# Side-chain edits in a minibinder against a GNAT family N-acetyltransferase

The surface covered by the binder comprised several β-strands of the target, their adjoining loops and part of a helix, and it mixed aromatic and aliphatic side chains with charged ones. The target was a GNAT family N-acetyltransferase from Methylobacteriaceae, or possibly one domain of it, and the binder had 84 residues. All structures, and all verdicts on whether an edit strengthened, weakened or maintained binding, were computed rather than measured.

Target sequence: MDLDILDRPAALKVWHALPARFSPEHPARFASLREAIAAAGAFLADPALQPWITTAEGDLLPPVWIRTYLN

Starting binder: PNYIIVRLESLKGDKNLLDDIVFDIRALGEDTFEIDFTVPADKGYVVRAVDENGNPVPPLAYTVTPNADGTVTASLILTFDFSQ

Predicted complex (target, then binder):
Amino acid sequence: MDLDILDRPAALKVWHALPARFSPEHPARFASLREAIAAAGAFLADPALQPWITTAEGDLLPPVWIRTYLN
Amino acid sequence: PNYIIVRLESLKGDKNLLDDIVFDIRALGEDTFEIDFTVPADKGYVVRAVDENGNPVPPLAYTVTPNADGTVTASLILTFDFSQ
């Protein structure tokens, strides 16, 4: 992970795995990727929720990436 | 590699892509997702994939649909292993 990217803006979207809820919940923009990752951690405990992060440099970080980073 | 990272790359060197990108994700199954990226058509964006270490992986298949508002939507289907 490039340390500069951790200080750049990021967005978090949380998707439901349930078929009736394919819309994003809890959309949020963060001033830093660090903050977005920390916020995403709260959703990993619920298997019905899938947090995804978009970075300023164009990466789409899936839930498995977030879980690995926080472990 | 246990997973890939989808990377949207600006050929014009834009520093902050966050405001240009609208993405949607749709679950097609337990570990399969459709990902749609809507970006300005004139910015020269390309979709790349890298592994968890940042190394290039074989090119992803994706389709591009032009929109009336001057954007394009790139669509791809990915399978992830979430069974850790």

Each mutant was made from and compared with the parent, the best design at that point. Edits always refer to binder positions.

## 1. F23V

In the binder's second strand, F23 lay against target K13, W15, W52, T54 and L60 and made a backbone hydrogen bond to K13. Replacing it with valine left predicted binding about the same, and the parent was retained. V23 kept the hydrogen bond and the L60 contact but no longer reached the tryptophans or T54. A smaller hydrophobic side chain therefore seemed sufficient here.

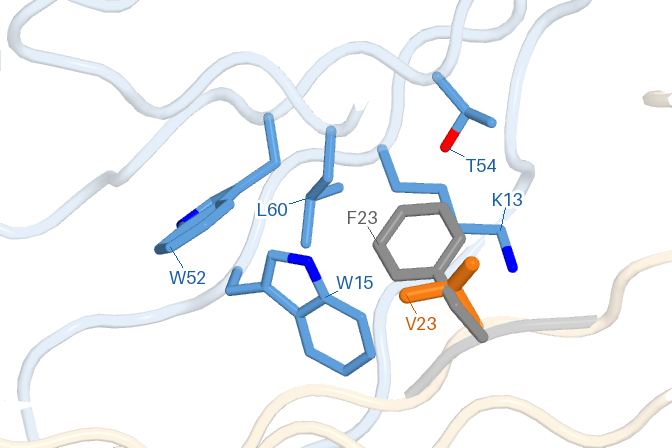
F23V with target K13, W15, W52, T54 and L60, showing the old side chain in gray, the new one in orange and target residues in blue. The close-ups each come from a single predicted structure, whose polar contacts are dashed; the description keeps to bonds found in a majority of the models.

## 2. I5V

This edit shortened I5, a first-strand residue that touched target D59, L61 and W65. The predicted effect was neutral, and the edit was not carried forward. V5 still met D59 and L61 but lost W65, while binder I21 gained contact with target T54. The reach from position 5 to W65 appeared dispensable.

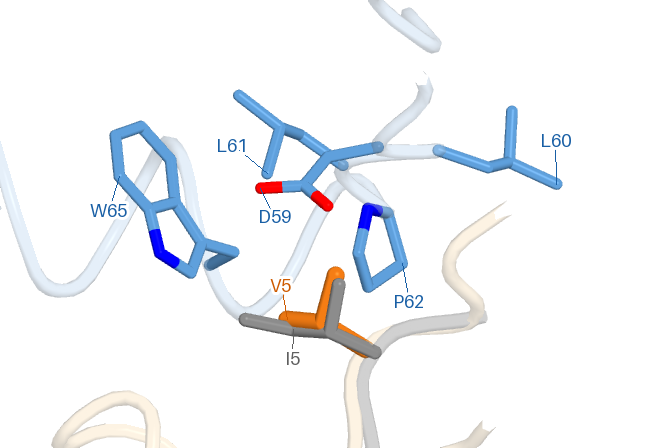
I5V with target D59, L60, L61, P62 and W65.

## 3. S75R

Arginine replaced S75, which sat in the sixth strand and had no persistent contact with the target. The mutant was a far better predicted binder and became the parent. R75 did not engage the target either. Elsewhere, binder I21 settled against target T54 and G58, and binder F80 lost target P62. An indirect effect on the binder's fold or placement was possible, but the contacts did not explain so large a change.

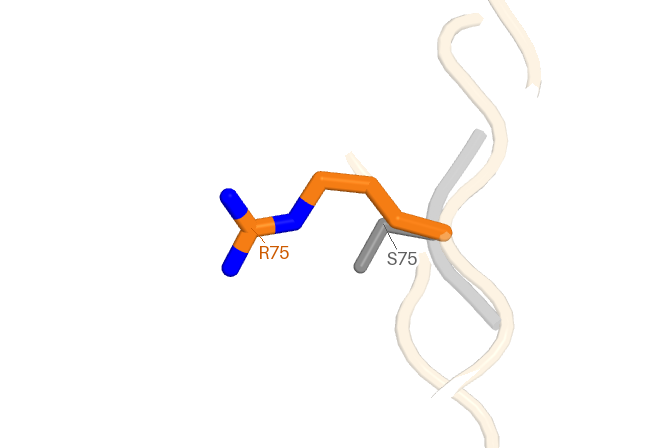
S75R, with no target residue near enough to be drawn.

## 4. I5R

Binder I5, whose hydrocarbon side chain rested on target D59, L61 and W65, was changed to arginine. Predicted binding was weaker, and the parent stood. R5 formed a salt bridge with D59 and kept L61, but lost W65. Binder R7 stopped packing against D59 and binder F23 lost its hydrogen bond to target K13, although binder N2, Y3 and I35 gained contacts.

Valine had given up W65 without penalty, so that loss was an unlikely cause. More plausibly, the long, charged side chain competed with R7 for D59 and shifted the interface.

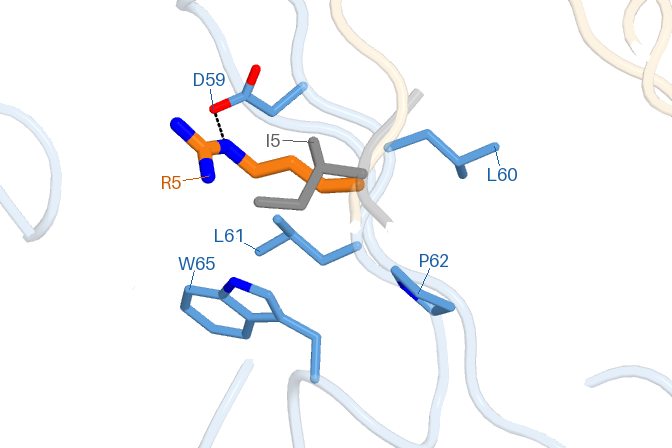
I5R with target D59, L60, L61, P62 and W65.

## 5. F80I

F80, in a loop near the binder's C-terminus, leaned on target W52. Its exchange for isoleucine produced a large predicted loss and was discarded. I80 still touched W52, and binder I35 now did too, so the contacts gave no clear explanation. The flat ring may have fitted the tryptophan, or supported the binder's own core, in a way that a branched side chain could not.

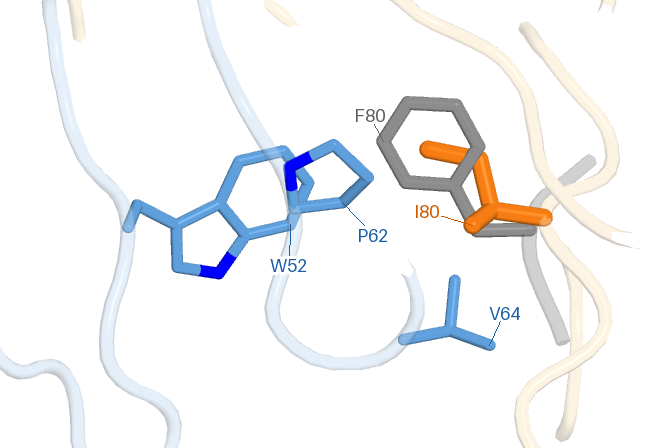
F80I with target W52, P62 and V64.

## 6. F33L+F37V

Two phenylalanines in the third strand were made smaller. In the parent, F33 had no stable target contact, and F37 rested on target L60. The predicted effect was positive, and both edits were carried forward.

L33 reached target W52, whereas V37 only grazed L60. Binder I35 and F80 gained contact with target W52 and P62, respectively, and binder F23 lost target T54. Reduced bulk may have let the sheet fit more closely around W52, but neither edit was tested alone, so the credit could not be assigned.

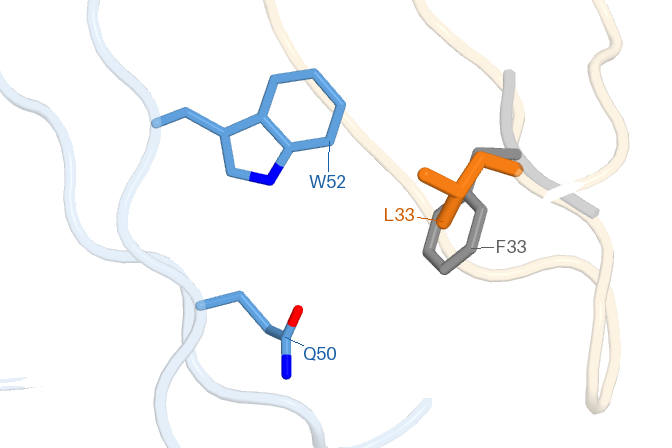
F33L with target Q50 and W52.

## 7. I25L

Second-strand I25, nestled among the rings of target W15, F22 and W52, was replaced by its isomer leucine. This edit was expected to reduce affinity sharply and was dropped. The mutant could not be placed reliably on the target, leaving its contacts unknown. Isoleucine branches at the β-carbon and favors strands, so it probably supplied a shape or backbone preference that leucine lacked.

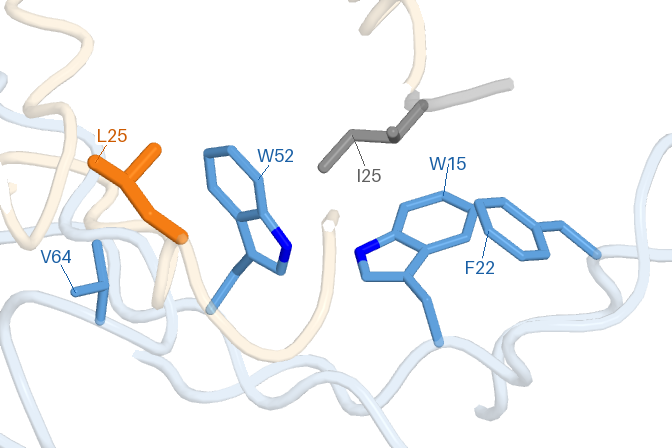
I25L laid onto the parent's pose, with target W15, F22, W52 and V64.

## 8. D19G+V22I

These edits altered loop residue D19, which formed a salt bridge with target R29, and second-strand V22, which had no lasting target contact. The result was a far poorer predicted binder, and neither edit was kept.

The binder adopted a different pose, with G19 only brushing target W52 and P62, and I22 making a backbone hydrogen bond to target Q50. Removing the charge and loosening the loop with glycine could have released the original arrangement, although a contribution from V22I could not be excluded.

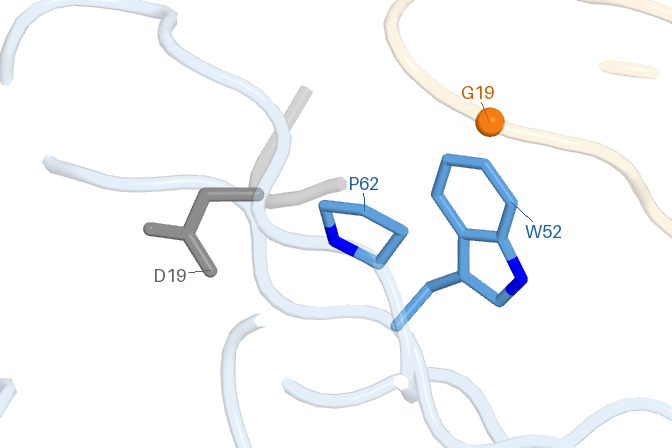
D19G with target W52 and P62, the parent laid onto the new pose.

## 9. F23D

Aspartate was introduced at F23, whose ring in this parent contacted target K13, W15, W52 and L60. Predicted binding was much weaker, and the parent remained in place. No dependable binding geometry emerged. Since valine had been tolerated, loss of the ring alone was an unlikely reason. The probable cost was a carboxylate in a largely nonpolar patch, which nearby K13 apparently could not offset.

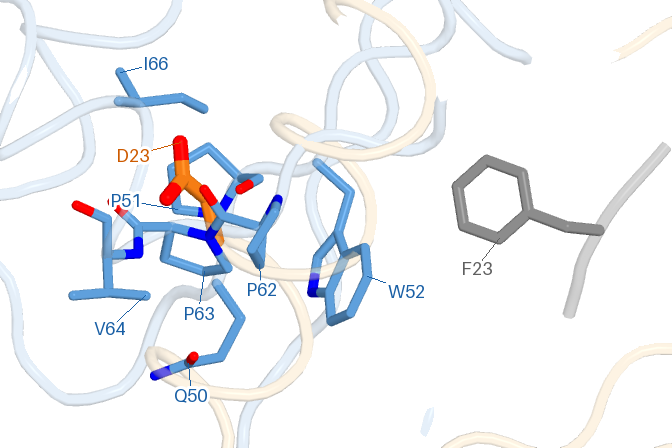
F23D laid onto the parent's pose, with target Q50, P51, W52, P62, P63, V64 and I66.

## 10. R7P

Proline replaced R7, a first-strand residue that lay along target D59 and formed a salt bridge with it. The predicted effect was strongly negative, and the edit was rejected.

P7 touched target E57 and G58 instead. The backbone hydrogen bond between binder V6 and target L60 disappeared, as did the contacts of binder Y3 with target V64 and binder I5 with target L61. Binder L18 gained target T55 and A56. Proline lacks an amide hydrogen and restricts the backbone, so it likely disrupted strand pairing as well as removing the charge.

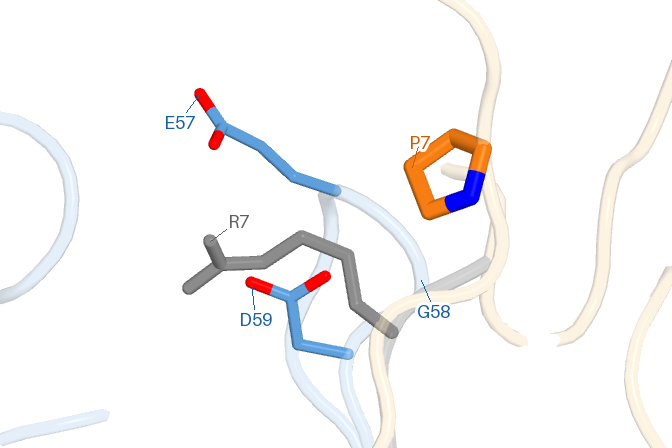
R7P with target E57, G58 and D59, the parent laid onto the new pose.

## 11. L18E

The binder's loop residue L18, seated against target P9, A10, R29 and T54, was changed to glutamate. A predicted loss followed, and the parent was kept. E18 contacted only target A56 and formed no salt bridge with R29, while binder F23 and D24 both lost target W15. The site seemed to favor nonpolar packing over a charge complementary to the arginine.

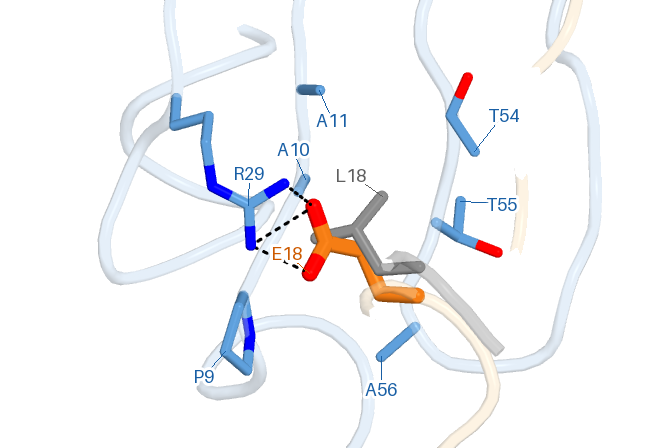
L18E with target P9, A10, A11, R29, T54, T55 and A56.

## 12. E9Y+L18P

Tyrosine replaced first-strand E9, which made no regular target contact, and proline replaced L18, which touched target P9, A10, R29 and T54. The mutant was a poorer predicted binder and was set aside.

Neither new residue engaged the target consistently. Binder K15 lost its hydrogen bond to target R8, and binder D19 lost its salt bridge with R29. This pattern suggested that proline had reshaped the loop, though its effect was not separated from that of E9Y.

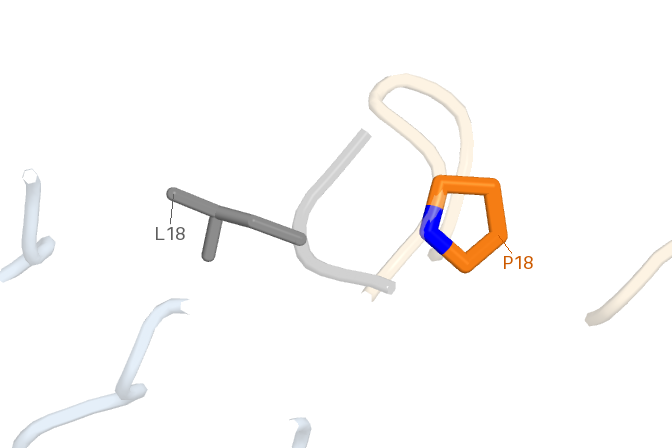
L18P, with the parent laid onto the new pose and no target residue close enough to be drawn.

## 13. K15Y

In the same loop, K15 made a backbone hydrogen bond to target R8. Tyrosine at this position was expected to reduce affinity and was not adopted. Y15 had only marginal contact with target R8 and A56, the hydrogen bond was gone, and binder I21 lost target T54. The bulky ring may have displaced the loop, in which case the side chain mattered even though the bond involved the backbone.

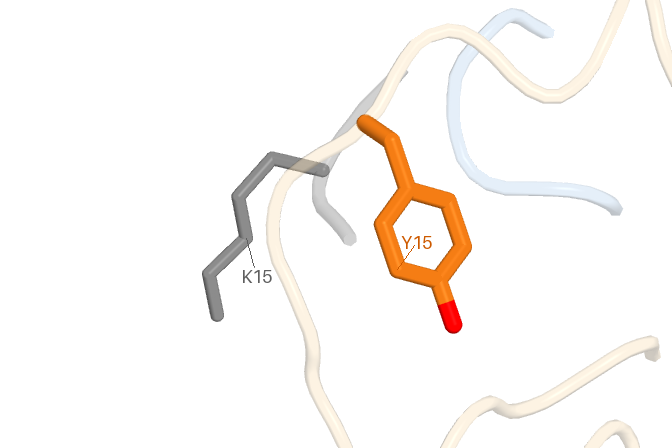
K15Y, with no target residue within drawing distance.

## 14. D19Y

Binder D19, the salt-bridge partner of target R29, was edited on its own to tyrosine. The predicted loss was large, and the parent was unchanged. The model gave no trustworthy placement from which to read contacts. Together with the glycine-containing mutant, this suggested that a small acidic residue helped anchor the loop, although the bulk of tyrosine may also have interfered.

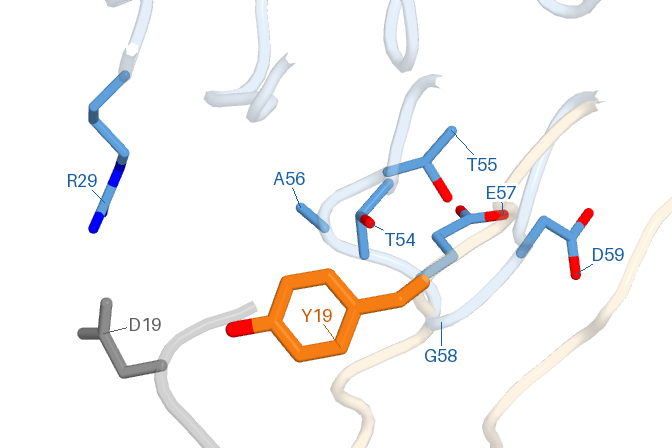
D19Y laid onto the parent's pose, with target R29, T54, T55, A56, E57, G58 and D59.

## 15. L18S

Small, uncharged serine was substituted for L18, which covered target P9, A10, R29 and T54. Predicted binding was weaker, so leucine stayed. Like glutamate, S18 touched only target A56. Charge was thus unlikely to be the whole explanation for L18E, and the loss of leucine's hydrophobic packing fitted all the replacements tried here.

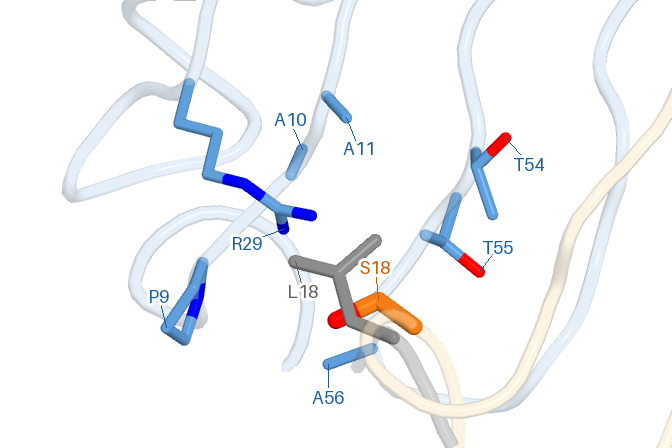
L18S with target P9, A10, A11, R29, T54, T55 and A56.

## 16. L8V

Valine replaced first-strand L8, which touched target G58 and shared a backbone hydrogen bond with it. The edit gave a predicted gain and was retained. V8 preserved both interactions, and the only change elsewhere was that binder L18 lost target R29, so the contacts did not account for the result. Valine's preference for strands may have steadied the segment that paired with the target.

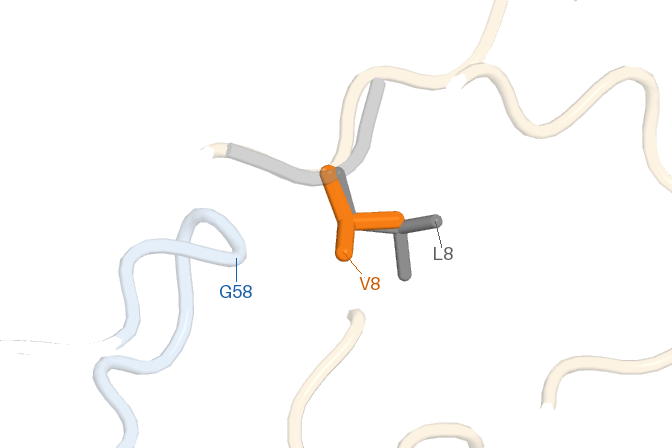
L8V with target G58.

## The best design

The best design overall carried L8V+F33L+F37V+S75R. It was a far better predicted binder than the starting design, and its interface was modelled with confidence.

Final binder: PNYIIVRVESLKGDKNLLDDIVFDIRALGEDTLEIDVTVPADKGYVVRAVDENGNPVPPLAYTVTPNADGTVTARLILTFDFSQ

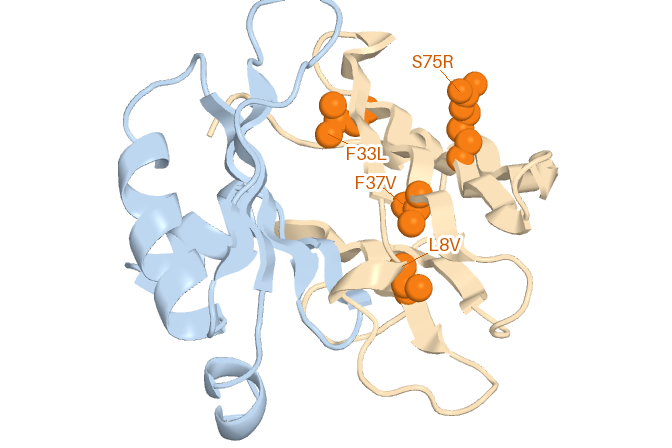
The final complex, with the target in pale blue, the binder in pale orange and side chains that differ from the start as orange spheres.

## What the target wanted from a binder

The predictions favored a first strand paired with the target backbone, through binder V6 to target L60 and binder V8 to target G58, with binder R7 bridging to target D59. Valine was preferred to leucine at position 8, and position 5 accepted isoleucine or valine. In the following loop, they favored binder K15 by target R8, hydrophobic L18 on target P9, A10 and T54, and acidic D19 opposite target R29.

Around target W15, W52 and L60, the predictions called for nonpolar side chains of particular shapes: phenylalanine or valine at binder position 23, isoleucine at 25, phenylalanine at 80, and L33 together with V37. Arginine was also favored at position 75, away from the interface, for reasons that remained unclear.

The predictions argued against proline in the pairing strand, arginine at 5, aspartate at 23, polar residues at 18 and tyrosine at 15 or 19. Preserving hydrophobicity was not always enough, since I25L and F80I each brought a large predicted loss.